Q: Which surface of the target, a CoA-binding protein from Bacteroidota, does this antibody Fv cover?

The target is: MEKTTLVLGASPKPDRFAYKAVRSLQRRSIPVIAIGRKDYDLEGIKIRKGKPGDIGPVHTVTLFLNPKNQEEYYDYILSLEPARIIFNPGTWNPAFAEIASKQGIQIVNDCMLIMLNNGKF

The starting binder is: VH: EVQLQQSGPELVKPGASVKMSCKASGYTSRPDTMHWNKQSHGKSLEWIGYINRNSGGKGYNHKFKGKATLTVDKSSSTAYMDVRTLTSEDSAVYYCGRRRRRRYNYWGQGTTLTVSS VL: DVLMTQTPLSLPVSLGDQASISCRSSQTGLHPGFSFFLEWYLQKPGQSPKLLIYKVSNRASGVPDRFSGSGSGTDFTLKISRVEAEDLGVYYCFQAFKSETTFGGGTKLEIK

The two are predicted to dock like this:
Amino acid sequence: MEKTTLVLGASPKPDRFAYKAVRSLQRRSIPVIAIGRKDYDLEGIKIRKGKPGDIGPVHTVTLFLNPKNQEEYYDYILSLEPARIIFNPGTWNPAFAEIASKQGIQIVNDCMLIMLNNGKF
Amino acid sequence: EVQLQQSGPELVKPGASVKMSCKASGYTSRPDTMHWNKQSHGKSLEWIGYINRNSGGKGYNHKFKGKATLTVDKSSSTAYMDVRTLTSEDSAVYYCGRRRRRRYNYWGQGTTLTVSS
Amino acid sequence: DVLMTQTPLSLPVSLGDQASISCRSSQTGLHPGFSFFLEWYLQKPGQSPKLLIYKVSNRASGVPDRFSGSGSGTDFTLKISRVEAEDLGVYYCFQAFKSETTFGGGTKLEIK
Repeated sequence: MEKTTLVLGASPKPDRFAYKAVRSLQRRSIPVIAIGRKDYDLEGIKIRKGKPGDIGPVHTVTLFLNPKNQEEYYDYILSLEPARIIFNPGTWNPAFAEIASKQGIQIVNDCMLIMLNNGKF
Repeated sequence: EVQLQQSGPELVKPGASVKMSCKASGYTSRPDTMHWNKQSHGKSLEWIGYINRNSGGKGYNHKFKGKATLTVDKSSSTAYMDVRTLTSEDSAVYYCGRRRRRRYNYWGQGTTLTVSS
Repeated sequence: DVLMTQTPLSLPVSLGDQASISCRSSQTGLHPGFSFFLEWYLQKPGQSPKLLIYKVSNRASGVPDRFSGSGSGTDFTLKISRVEAEDLGVYYCFQAFKSETTFGGGTKLEIK
């Protein structure tokens, strides 16, 4: 099963967890789409801004946005119909998780980097 | 296009329980949820609750918590609703409905429950 | 607990008339960043409900363009520009935001 993963809240800064998430997915040959505040395309990292409509099917959305910054993305994320949403540390949003769960989306409140290392992704 | 097939009518005595079914047929690769609604004769629909068909995660309208229990059998693609401690107020048509993309995409034909002494 | 109040309860019309059905929610937006999503359904006697409008104003597949939905906040409207015989039945508004999910009381559209 292909687990094409959208990293929402991506960063080009190597010491950010979102950056490490993109690199970790790439090393494991998991298809990754990164969305962040600004377009960036350098050194094997491509980040798109906004809410692109042409990203293809997405299996997993992994959040690196705090709950307030998630607000503008609710409709976008739900429109992608992902199989699951991962709320990384600092991103837990029970109101959005309830809405997504009611639409059949699996809710994961965990660190995706640890999940990747433990084989639980 | 696959639809929802509900179990047949039930005539039961007060105090008993009933278990009704809603079988979804056909292929689905997208997340959805099964919802249950009650419609007493001549009245509006009341939402009972939902169940995630893959994870078994569920939630209930507070009015029906403890009264209705939702389950799913993944191998048969069948959702179940158990209604306990029946009274005449439970007499109604019960509908299952499959929700995807924030709407009811499909409804079952309804199961008529009559609670009669 | 959210109440959805529909008016009128009964709407007698002649074929070809305009029809307008109102739905009012007892609460405004319940959480920052979420749009209040309203749906409209038509139920004919002995049948299951059928979707007409989702997300306030989007017509479901196969629904004629004489149906339109509008509204915001607590007030929502379904309009039928020229009523046809197939439009007769009971109309329900519905909201599924959070755990406060409920149907309106219904509006019966009937020939006078």

A: It covers two helical stretches and their adjoining loops, a mix of charged and hydrophobic residues. H: and L: mark the binder's heavy and light chains, and target residues have no prefix. Numbering is sequential along each chain. All structures and binding outcomes here are computed, not measured.

Q: What happens in the first trial, H:Thr33 to Gln?

A: The threonine touches Lys102 and Gln103 and hydrogen-bonds to the Lys102 backbone. Predicted affinity decreases. No reliable binding geometry emerges, perhaps because glutamine is too long for this spot. The starting design remains the template, meaning the best design so far.

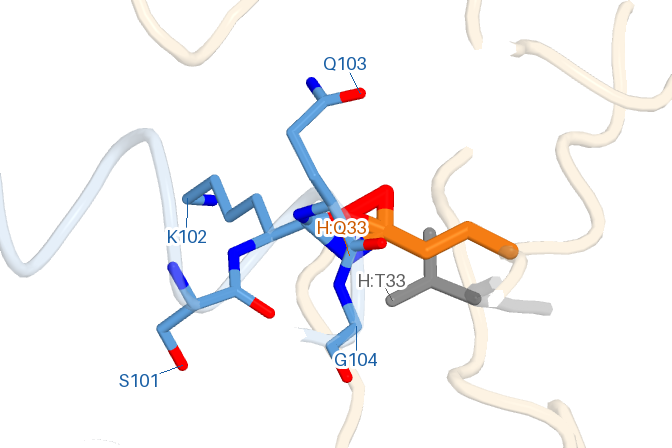
H:Thr33 to Gln near Lys102 and Gln103, with the old side chain gray, the new one orange and target residues blue. Only one of the repeated predictions is pictured each time, with dashes for its possible hydrogen bonds; the discussion ignores those that don't recur across predictions.

Q: And H:Arg102 to Lys?

A: The arginine forms a salt bridge with Asp75. Predicted affinity decreases, and the binder's placement is uncertain. Positive charge alone apparently does not satisfy this position.

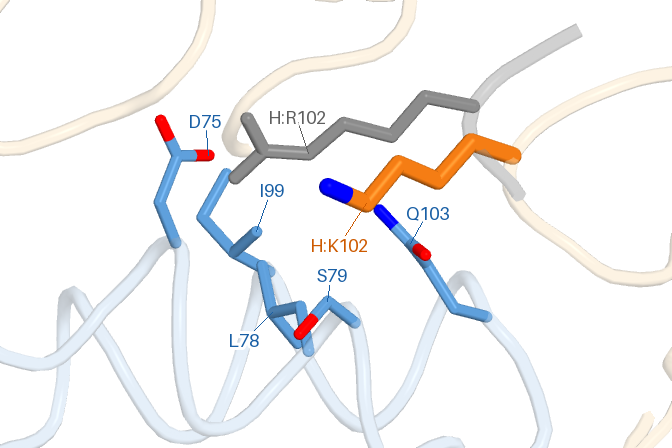
H:Arg102 to Lys near Asp75 and Leu78.

Q: What about H:Arg101 to Asn?

A: This arginine pairs with Glu81. Predicted affinity increases sharply, making this the template. Asparagine still touches Glu81, H:Arg30 and H:Pro31 join it, and H:Arg102 reaches Leu78, although two hydrogen bonds elsewhere disappear. The shorter side chain probably lets the heavy-chain loops settle closer.

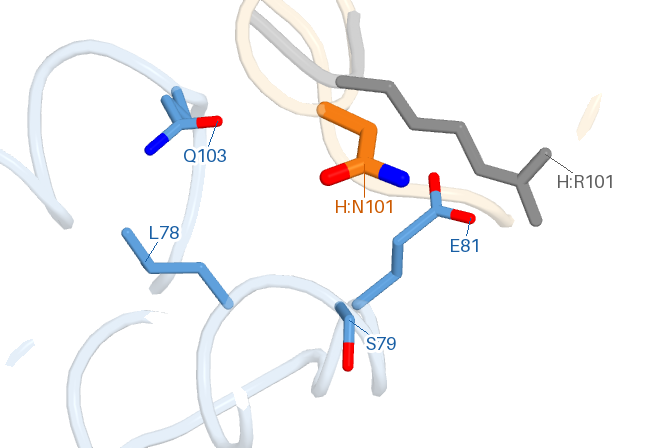
H:Arg101 to Asn near Ser79 and Glu81.

Q: How about L:Phe36 to Asn with L:Ala96 to Leu?

A: The phenylalanine rests against Asp75, while the alanine has no lasting contact. Predicted affinity decreases. Leucine reaches Lys102 and Gln103, and hydrogen bonds form elsewhere, but asparagine misses Asp75, L:Phe37 leaves Leu78 and Ile99, and L:Lys55 loses its Asp75 salt bridge. Those losses seem to outweigh the gains.

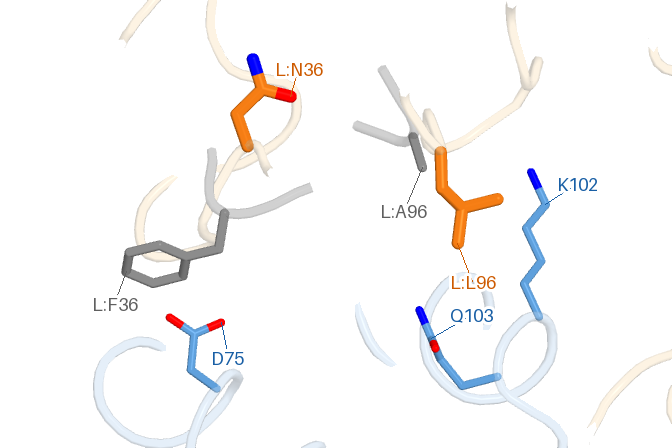
L:Ala96 to Leu and L:Phe36 to Asn near Asp75, Lys102 and Gln103.

Q: And L:Ser99 to Gly with L:Glu100 to Thr?

A: The serine touches Glu98 and bonds through its backbone to Lys102, which the glutamate grazes. There is a large decrease in predicted affinity. Glycine only brushes Lys102, threonine makes no stable contact, and packing elsewhere on Leu78 and Glu81 is lost, suggesting the binder shifts.

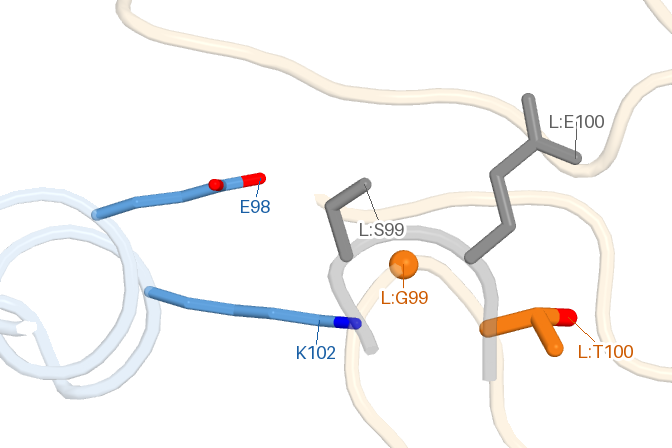
L:Ser99 to Gly and L:Glu100 to Thr near Glu98 and Lys102.

Q: What of H:Pro31 to Ala, H:Asn101 to Asp and H:Arg102 to Lys?

A: The proline touches Glu81, Gly104 and Ile105, the asparagine Glu81, and the arginine Asp75, Leu78 and Gln103. Predicted affinity decreases steeply, leaving no dependable structure. Aspartate may repel Glu81, and the lysine swap is already unfavorable alone.

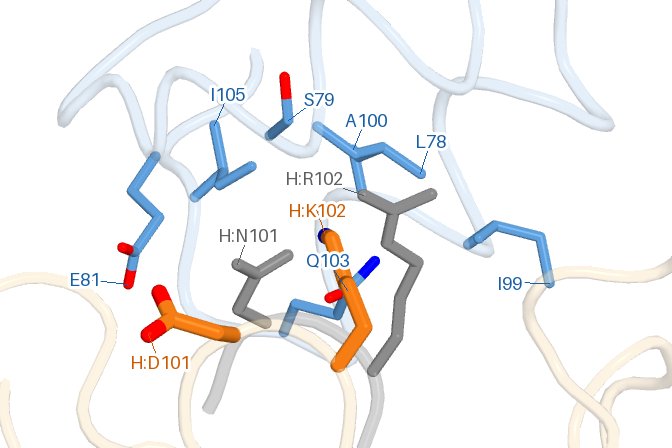
H:Arg102 to Lys and H:Asn101 to Asp, overlaid on the template's pose near Leu78 and Glu81.

Q: What comes of H:Thr33 to Ala with L:Gly33 to Pro?

A: The threonine bonds to the Lys102 backbone, and the glycine has no regular partner. Predicted affinity increases, and both swaps enter the template. Alanine nestles against Lys102 and proline against Tyr74. H:His35 now bonds to the Lys102 backbone and H:Tyr50 to Ser101, possibly because alanine leaves more room.

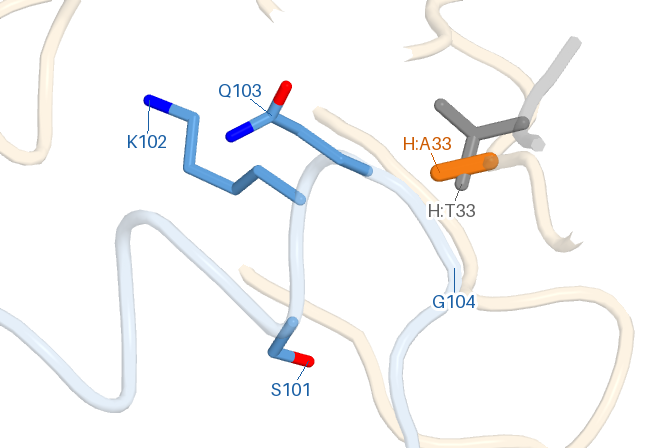
H:Thr33 to Ala near Ser101 and Lys102.

Q: And H:Arg30 to Lys, L:Phe36 to Trp, L:Phe37 to Tyr and L:Ser99 to Arg?

A: In that order, the old residues graze Glu81, touch Asp75, cover Leu78 and Ile99, and bond to Lys102. Predicted affinity decreases greatly. The new arginine adds Glu98 contact, but tryptophan loses Asp75, tyrosine loses Leu78, and H:Arg102 stops bonding to Ser79. The larger rings may fit poorly.

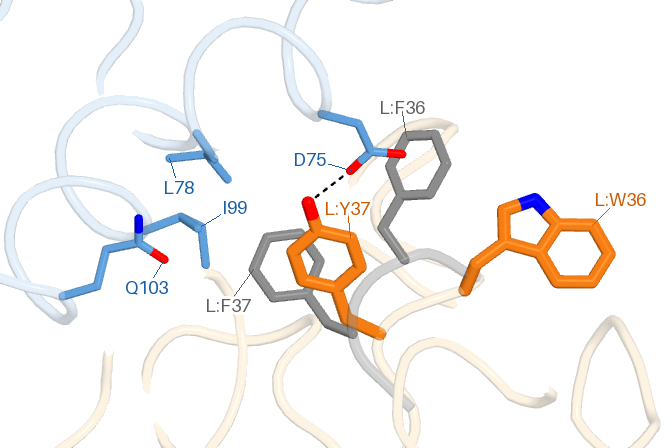
L:Phe37 to Tyr and L:Phe36 to Trp near Asp75, Leu78 and Ile99.

Q: What about H:Arg30 to Met, H:Asp32 to Asn, H:Ala33 to Phe and L:Ser99 to Arg?

A: The arginine skims Glu81 and the aspartate Gln103 and Gly104, while alanine and serine meet Lys102. A large decrease in predicted affinity follows, with no trustworthy placement. Phenylalanine plausibly crowds Lys102, though this trial cannot isolate it.

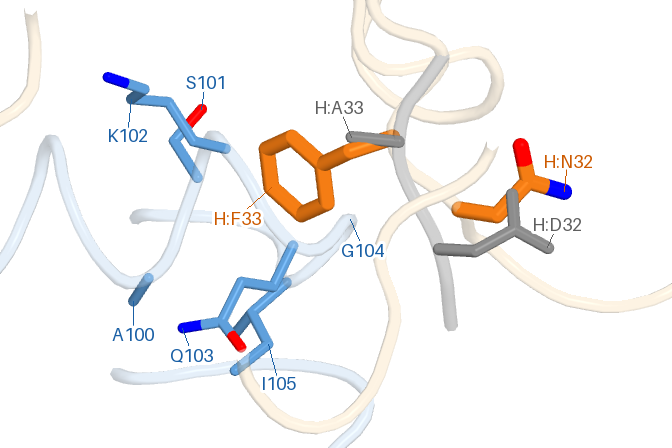
H:Ala33 to Phe and H:Asp32 to Asn, overlaid on the template's pose near Lys102 and Gln103.

Q: How does H:Tyr50 to Asn fare?

A: The tyrosine lies across Glu98, Ser101 and Lys102, hydrogen-bonding to Ser101. Predicted affinity decreases sharply, and the complex becomes uncertain. Asparagine is probably too short to replace either the ring's broad surface or its hydroxyl.

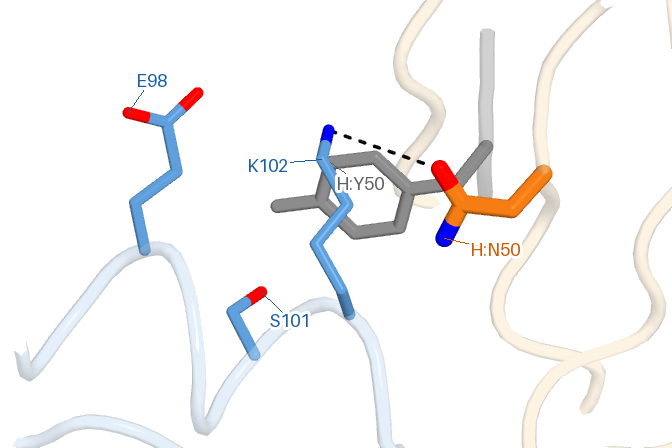
H:Tyr50 to Asn near Glu98, Ser101 and Lys102.

Q: And H:Arg102 to Leu, L:Lys98 to Pro, L:Ser99 to Gly and L:Thr101 to Asp?

A: The arginine engages Asp75, Leu78, Ser79 and Gln103. The lysine and serine backbones bond to Lys102, which the threonine brushes. Predicted affinity increases, so the template takes all four. Leucine keeps Leu78 and Gln103, proline covers Ala95 and Ile99, glycine's backbone bonds to Glu98 and Lys102, and aspartate forms a salt bridge with Lys102. Added hydrophobic contact and the new charge pair likely repay the arginine's lost salt bridge.

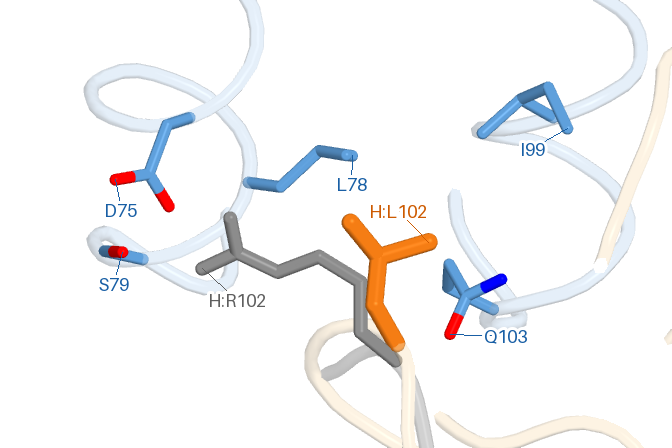
H:Arg102 to Leu near Asp75, Leu78 and Gln103.

Q: What of H:Arg103 to Lys, L:Phe37 to Leu and L:Phe97 to Leu?

A: The arginine grazes Gln103, L:Phe37 now lacks a stable contact, and the L:Phe97 backbone bonds to Lys102. The result is an increase in predicted affinity and a new template. The lysine sits clear, L:Leu97 keeps the bond, and L:Leu37 reaches Ile99. L:Phe36 gains Tyr74 and Asp75, and H:Leu102 presses against Gln103. Smaller side chains may let their neighbors fit closer.

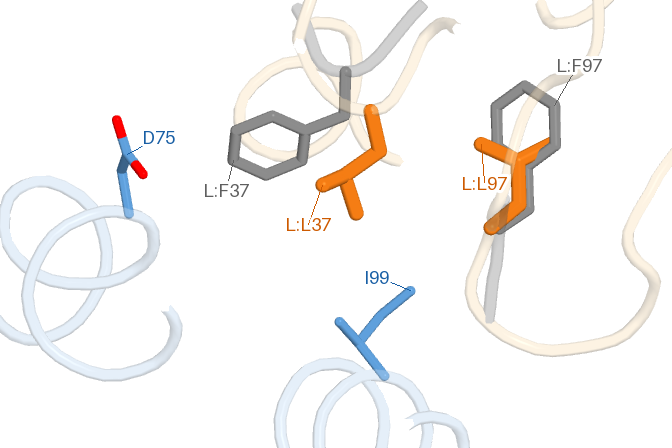
L:Phe97 to Leu and L:Phe37 to Leu with Asp75 and Ile99.

Q: How about L:His31 to Ser?

A: The histidine only brushes Ala95. Predicted affinity decreases. Serine grazes Glu71 instead, and such faint contacts do not explain the result.

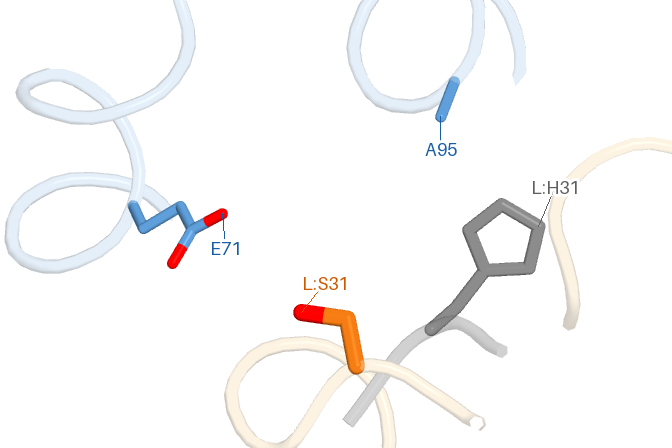
L:His31 to Ser near Glu71 and Ala95.

Q: And L:Lys55 to Val with L:Gly99 to Leu?

A: The lysine pairs with Asp75, and the glycine bonds to Glu98 and Lys102. Predicted affinity decreases steeply. Those links vanish and L:Asp101 loses packing against Lys102, although H:Tyr50 gains Glu98. Valine cannot form a salt bridge, and leucine may distort its loop.

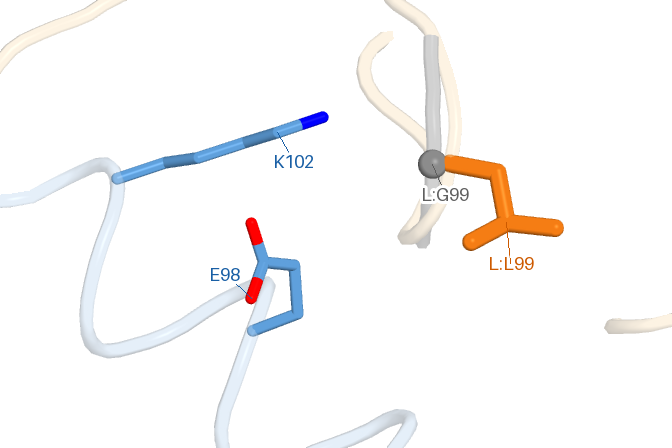
L:Gly99 to Leu near Glu98 and Lys102.

Q: What about H:Arg30 to Tyr, L:Phe36 to Tyr, L:Leu97 to Phe and L:Glu100 to Leu?

A: The arginine touches Glu81, and the phenylalanine Tyr74 and Asp75. The leucine bonds to Lys102, which the glutamate skims. Together the swaps decrease predicted affinity. All four replacements make only glancing contacts, and gains by L:Pro32 and L:Pro33 apparently fail to compensate.

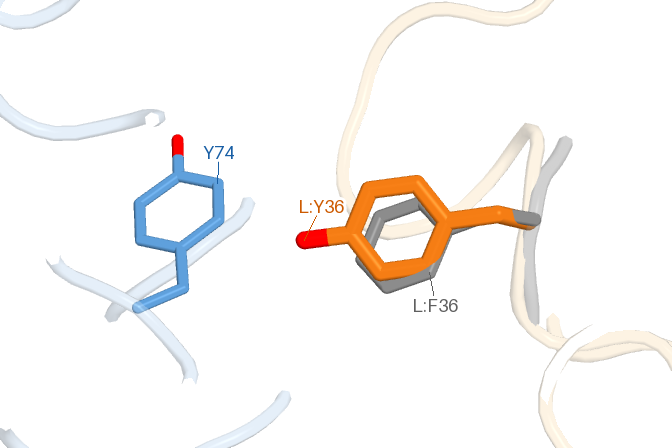
L:Phe36 to Tyr near Tyr74, with the template overlaid on the variant's pose.

Q: And H:Ser55 to Met, H:Leu102 to Asn and L:Pro98 to Asn?

A: The serine touches Gln106, the leucine Leu78 and Gln103, and the proline Ala95 and Ile99. Predicted affinity decreases greatly. Those contacts persist, with an extra bond to Gln103, but H:Asn54 loses its Ala83 bond and L:Asp101 its Lys102 packing. Polar asparagines probably suit these hydrophobic patches poorly.

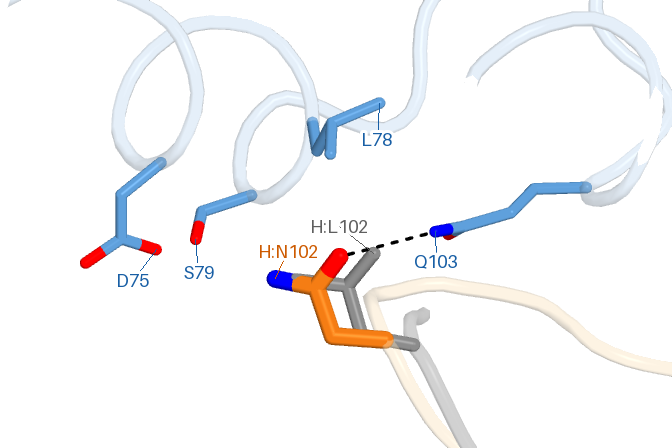
H:Leu102 to Asn near Leu78 and Gln103.

Q: What comes of H:Asn54 to Gly, H:Asn101 to Tyr and L:Gly99 to Ser?

A: H:Asn54 bonds to the Ala83 and Gly104 backbones, H:Asn101 touches Glu81, and L:Gly99 bonds to Glu98 and Lys102. Predicted affinity decreases. Tyrosine keeps Glu81 and H:Tyr50 gains Glu98, but the new glycine loses contact and serine bonds only to Lys102. The missing hydrogen bonds may be responsible.

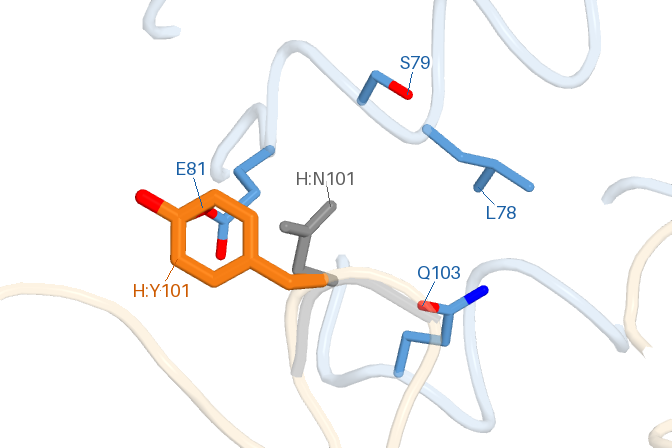
H:Asn101 to Tyr near Ser79 and Glu81.

Q: Which design comes out best?

A: The template from trial 12, whose predicted affinity is far above the start's and whose interface is confidently modelled. It carries the swaps from trials 3, 7, 11 and 12.

Its sequence is: VH: EVQLQQSGPELVKPGASVKMSCKASGYTSRPDAMHWNKQSHGKSLEWIGYINRNSGGKGYNHKFKGKATLTVDKSSSTAYMDVRTLTSEDSAVYYCGRRRNLKYNYWGQGTTLTVSS VL: DVLMTQTPLSLPVSLGDQASISCRSSQTGLHPPFSFLLEWYLQKPGQSPKLLIYKVSNRASGVPDRFSGSGSGTDFTLKISRVEAEDLGVYYCFQALPGEDTFGGGTKLEIK

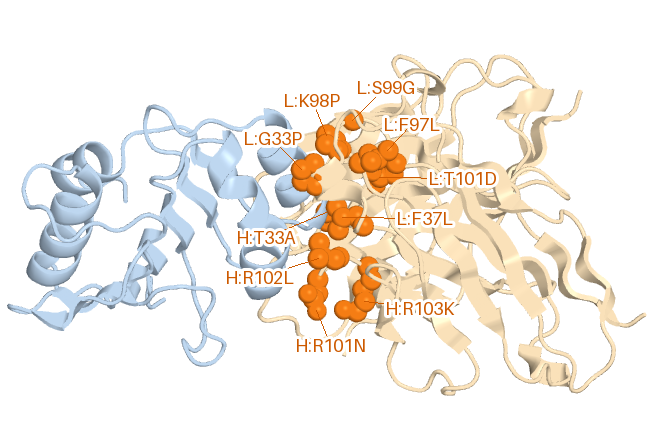
The final complex, with the target pale blue, the binder pale orange and changed side chains as orange spheres.

Q: What does this target want from a binder?

A: The predictions favor surrounding Lys102 with a small residue at H:33, histidine at H:35, tyrosine at H:50, an acid at L:101 and backbone hydrogen bonds from L:97 and L:99. They favor nonpolar side chains at H:102 against Leu78, and at L:33, L:34, L:36, L:37 and L:98 across Tyr74, Ala95 and Ile99. Positive charges at L:55 and H:100 pair with Asp75 and Glu81, while H:101 does best with compact, neutral asparagine.

The modelled results argue against bulk at H:33 or L:99, larger rings at L:36, shortening H:Tyr50, and asparagine on the hydrophobic patches. Support is strongest for H:Asn101 and H:Tyr50, where single swaps have large effects. Most other preferences are inferred from contacts or grouped swaps.